# Sequence changes in a minibinder against an archease domain protein

The target was an archease domain-containing protein from Panagrolaimomorpha, possibly a single domain of it.

Target sequence: MSDDCPPIPSKKYEYLDHPADVQLHAWGANISEALEQLVIAMYGYITDEIDTVEPVYSMDASVSDCADVESMVFHILDEMLFLFNAEPFFIGRVARVLDYNAETHSVSMRAWGESFDKNRHPVGTEIKAITYSNMQVRNEEDGSVHIYVIVDI

Starting 74-residue minibinder: SEEIRRQIVRLEEALALLESFRDDIAGGRLEERLKRLDGRNQRAYAKHPDERLVETADYNIGLIKEAIAQLKAQ

Backbone model:
């Protein structure tokens, strides 16, 4: 386990039914926590057992100057999906926002995990694409943030 | 310790994969590499300009190398 890996947080995400795809629902006390949970929700759909993923190393992803908050959510999640689909086939167990700029819709994130290995990580469902379909970023009265993203499977 | 050595081996394996990927893109060999990959990998690579792929790879290579160095110093 990497020495700098944060504690594994409590689960603040779920999967909602959709006819042909799946809707990721993640939340947190603020947008940073909601994004952290959303990233793990995505990885936790790709493997049936997210607890099998060990935080051996970390990888970063960032997006800057996005058109709005929904675009930022789309692109940062798409960057995290890219880390899984490109060498070294990264799958994350824990994620943290390193920097977030609400004025520019920019975010950088670090995730701790390892390279996906079918012999160690039960294969779940392929995610083909992040979509804007019914994407929602809701700011609740108590300050919490909820993010809904439909991914193409 | 034995756990640290296991972690270093896994990091070195990930580093080798990422460096190989980076070198192929920088050398203009992405198309040839894609012929060996399945469709999801092809779709992922097709979404990003080569220069950004190299930049992202170089940044994450740096992170992995730092992690290896820190583990070896223990």

The site on the target comprised a strand and the loop preceding it (E54 to D60), a helix (D78 to N85) and the following loop (A86 to F89), with the N-terminus nearby. All structures and outcomes were computed rather than measured, with each change's effect inferred from a predicted interface.

## 1. Y59->H

Binder Y59, on helix 4, lay against target D60 and hydrogen-bonded to it. The variant's predicted affinity rose far above that of the starting design, making it the current lead. H59 kept both interactions, while binder N41 lost its bond to the target's N85 backbone. These contacts did not explain the gain.

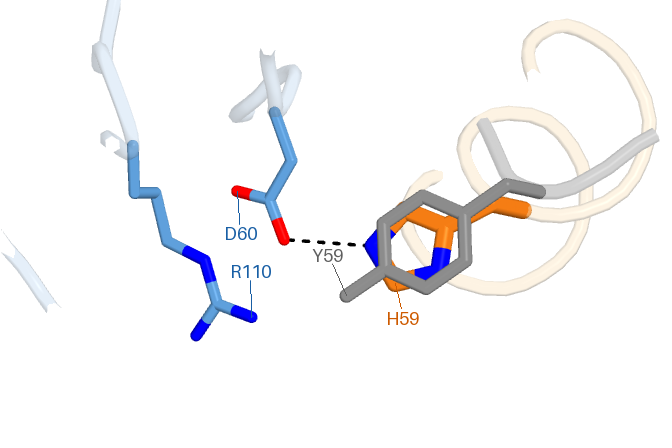
Y59->H near target D60 and R110, with the old side chain gray, the new one orange and target residues blue. Each close-up shows one of several predicted models, with close polar atoms joined by dashes; the text follows the consensus of the predictions, so the two can differ.

## 2. N60->Y

Binder N60, on helix 4, touched target M59 and hydrogen-bonded to the target's D60 backbone. Affinity was estimated to be far lower than the current lead's. Y60 retained these contacts, but neighbouring H59 lost its hold on target D60, suggesting that the ring crowded this strand.

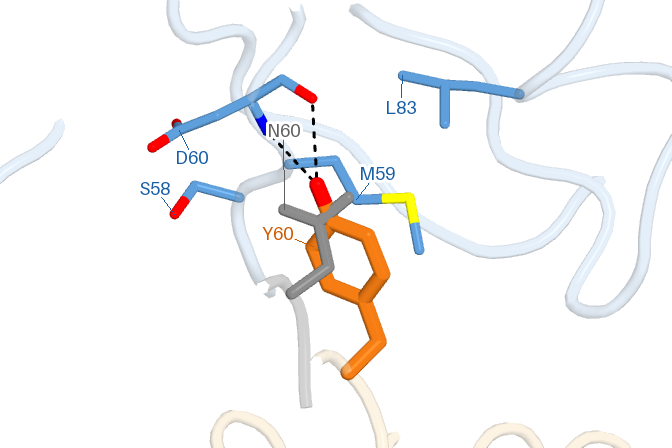
N60->Y with target S58, M59, D60 and L83.

## 3. Y45->A

Binder Y45, on helix 3, rested against target F82 and A86 and hydrogen-bonded to E87. Carrying Y45->A, the binder was predicted to bind about as well as the current lead, which was retained. Alanine made no consistent target contact, so the tyrosine's interactions seemed dispensable.

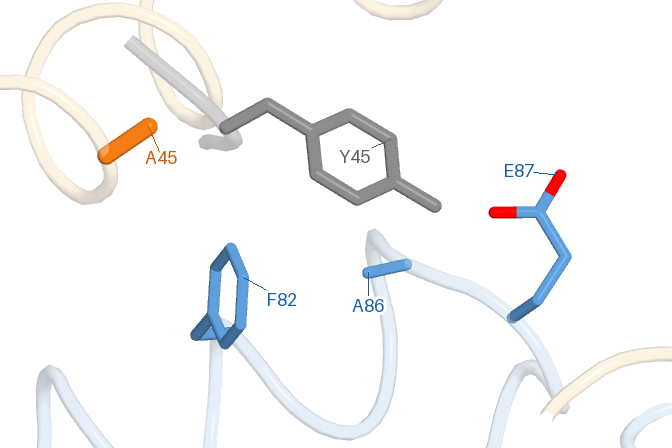
Y45->A with target F82, A86 and E87.

## 4. R10->A

Binder R10, on helix 1, formed salt bridges with target E54 and E114, close to target R120. Predicted binding held steady, and the current lead stayed. A10 had no lasting contact with the target. Relief of repulsion from R120 may have offset the lost bridges.

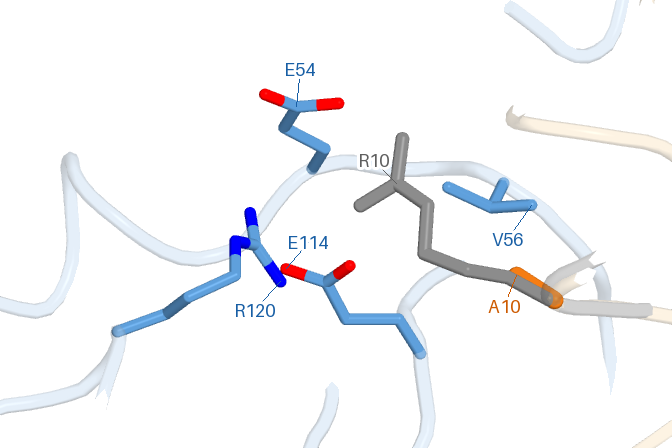
R10->A with target E54, V56, E114 and R120.

## 5. L18->H

Binder L18, on helix 1, sat against target P88. The variant's modelled affinity sank far below the current lead's. H18 reached target Y57 and M59 as well as P88, but binder A14, L17 and Y45 lost interactions with target E87 or P88. A polar ring probably suited this hydrophobic patch poorly.

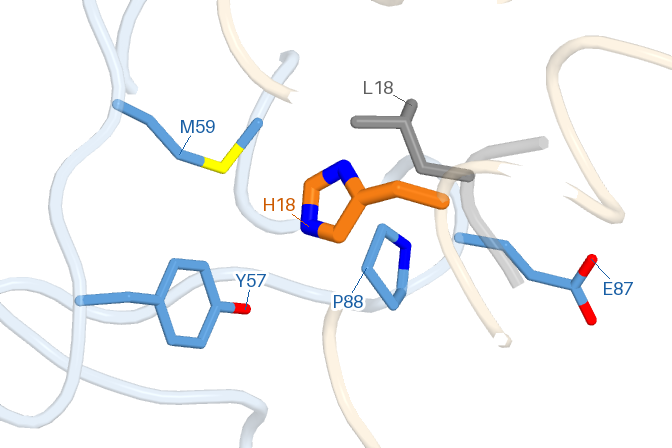
L18->H with target Y57, M59, E87 and P88.

## 6. Q7->R

Binder Q7, on helix 1, hydrogen-bonded to the target's M1 backbone. Affinity was estimated to be close to that of the current lead, which was kept. R7 preserved the bond and also leaned on M1, so one long polar side chain apparently substituted for another.

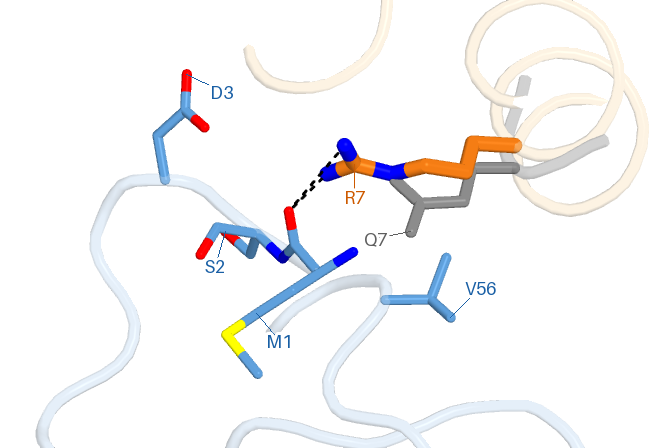
Q7->R with target M1, S2, D3 and V56.

## 7. A14->G

Binder A14, on helix 1, nestled against target Y57 and P88. With glycine there, the predicted interaction was weaker than the current lead's. G14 only grazed target P88 and S115, and binder Q7 and Y45 lost hydrogen bonds. Removing the methyl group probably loosened packing and may have destabilized the helix.

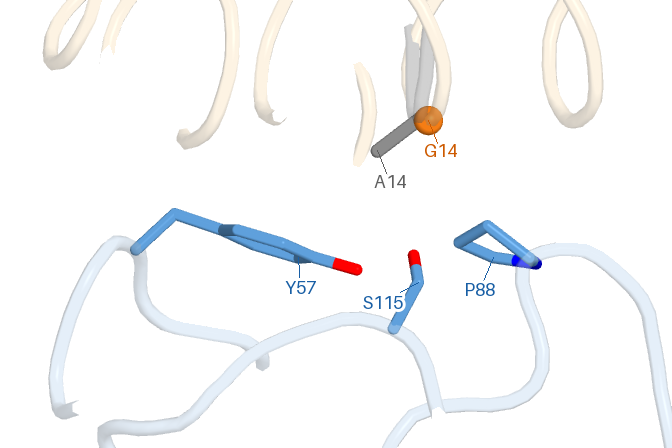
A14->G with target Y57, P88 and S115.

## 8. F21->A

Binder F21, on helix 1, touched target E87. Computed binding improved, and this candidate became the current lead, carrying Y59->H + F21->A. A21 still met E87, and binder Y45 now pressed against it too. Binder N41 regained its bond to the target's N85 backbone and reached target F89. Removing a bulky ring beside the glutamate may have let the binder settle around this loop.

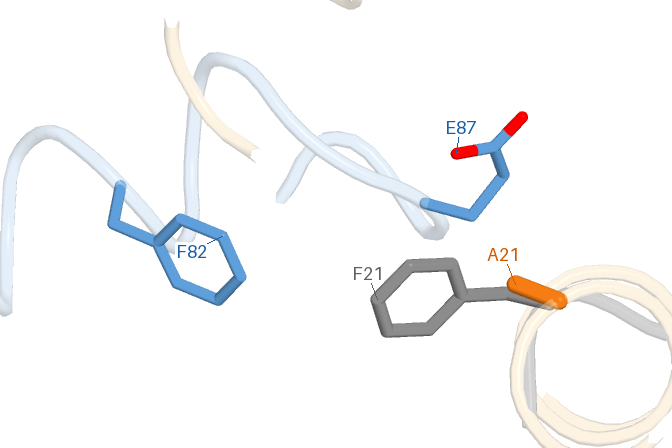
F21->A with target F82 and E87.

## 9. E3->R

Binder E3, on helix 1, had no regular partner on the target. The variant's predicted affinity stayed level with that of the current lead, which stood. R3 merely brushed target M1, so the position was probably too peripheral for charge reversal to matter.

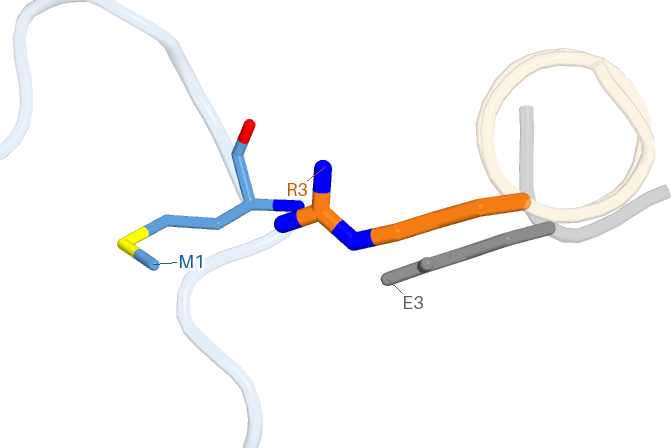
E3->R with target M1.

## 10. Q7->V

In the current lead, binder Q7 lay against target V56. The variant's affinity was estimated to be far lower. Its placement on the target was too uncertain to assign contacts. Since arginine had been tolerated in an earlier lead, valine may have lacked the reach or polarity needed, or its beta-branching may have strained helix 1.

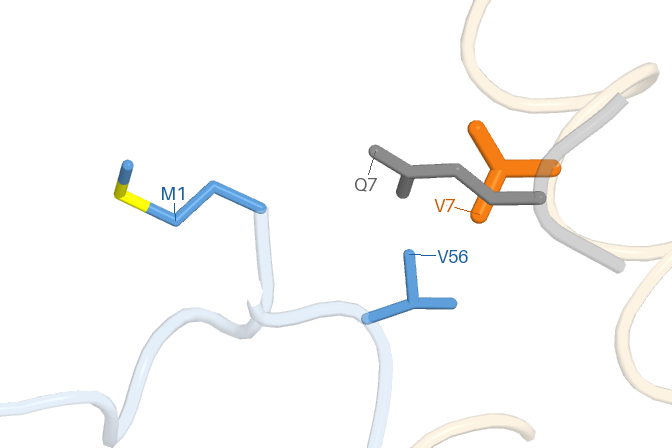
Q7->V with target M1 and V56, the variant superimposed on the earlier design's pose.

## 11. N41->R

Binder N41, on helix 3, hydrogen-bonded to target E87 and the N85 backbone, and touched target F89. Carrying N41->R, the binder formed a predicted interaction that matched the current lead's, and the change was not kept. R41 retained only the F89 contact, suggesting that the hydrogen bonds added little net benefit.

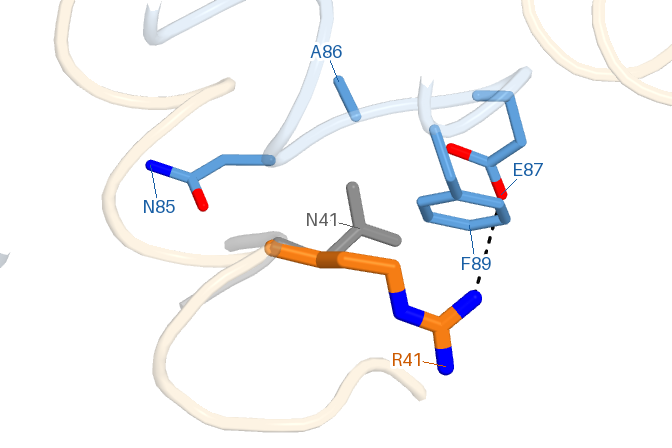
N41->R with target N85, A86, E87 and F89.

## 12. N60->Y

With F21->A now present, binder N60 still touched target M59 and bonded to the target's D60 backbone. Predicted binding deteriorated sharply against the current lead. Y60 kept those contacts and added target L83, but binder H59 and H48 lost their hydrogen bonds to target D60 and E79, respectively. The extra bulk again seemed to displace neighbours.

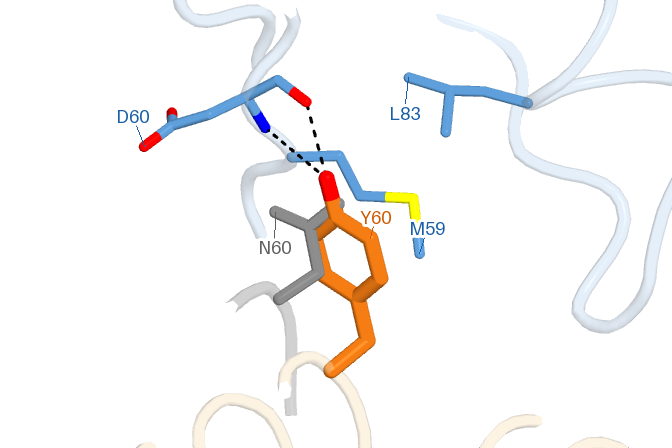
N60->Y with target M59, D60 and L83.

## 13. Q74->N

The binder's C-terminal Q74 hydrogen-bonded to target D3. The variant's expected affinity remained level, leaving the current lead in place. The shorter N74 scarcely reached D3. A bond between two probably mobile chain ends appeared to count for little.

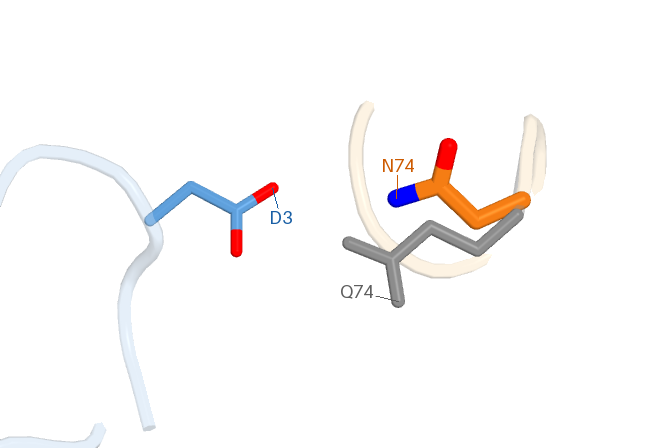
Q74->N with target D3.

## 14. K47->Y

Binder K47, on helix 3, formed a salt bridge with target D78. Affinity was estimated to be far below the current lead's. The binder adopted a different pose, with Y47 against target Y57 and M59. The charge pair may have helped orient the binder, or tyrosine may have favored a competing hydrophobic patch.

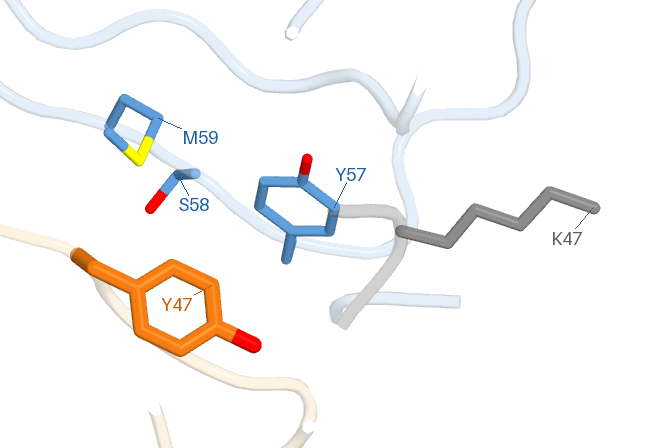
K47->Y with target Y57, S58 and M59, the old binder superimposed on the new pose.

## 15. A14->I

Binder A14 still contacted target Y57 and P88. With isoleucine there, the modelled interaction was about as strong as that of the current lead, which was retained. I14 kept both partners, although binder Q7 and L11 left target V56. The position apparently accepted a larger hydrophobic group without profiting from it.

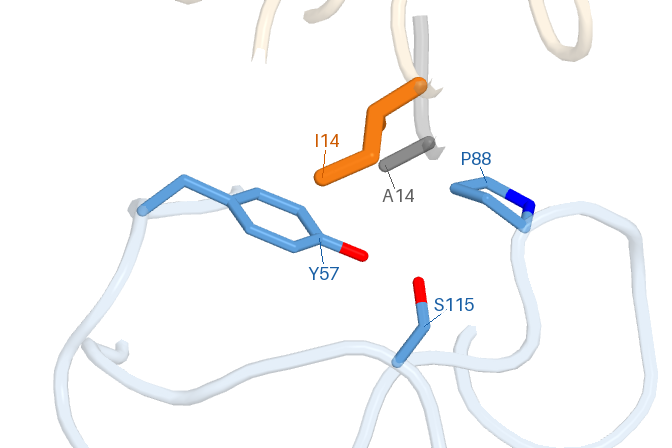
A14->I with target Y57, P88 and S115.

## 16. L11->A

Binder L11, on helix 1, rested on target V56 and Y57. Predicted binding improved, and this candidate became the current lead. A11 only skimmed those residues, but binder Q7 gained a hydrogen bond to target E54, binder R52 a salt bridge to target E79, and binder L63 a contact with target S58. Binder R43 lost its bridge to target E126. The smaller side chain may have allowed better overall seating.

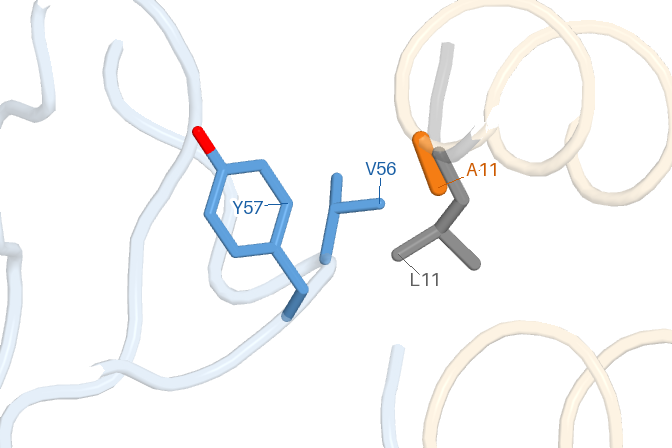
L11->A with target V56 and Y57.

## The resulting design

The best design carried Y59->H + F21->A + L11->A. It had a confidently modelled interface and was predicted to bind far better than the starting design.

Final sequence: SEEIRRQIVRAEEALALLESARDDIAGGRLEERLKRLDGRNQRAYAKHPDERLVETADHNIGLIKEAIAQLKAQ

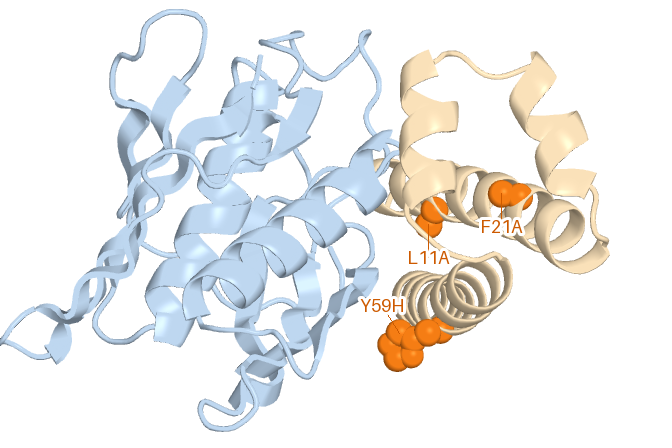
The final complex, with the target pale blue, the binder pale orange and side chains differing from the start as orange spheres.

## What this target wants from a binder

Along the target's M59 and D60, the predictions favored compact polar residues, with histidine at binder position 59 and asparagine at 60 each far ahead of tyrosine. Around target Y57 and P88 they favored nonpolar side chains: leucine at binder position 18, and alanine or isoleucine at 14. They also favored lysine at binder position 47, opposite target D78, and a long polar residue at 7. At binder positions 11 and 21, alanine was preferred to the larger hydrophobic originals.

Binder positions 3, 10, 41, 45 and 74 each tolerated the one substitution tried, even where hydrogen bonds or salt bridges disappeared. The predictions argued against giving the binder valine at 7, glycine at 14, histidine at 18, or tyrosine at 47, 59 or 60.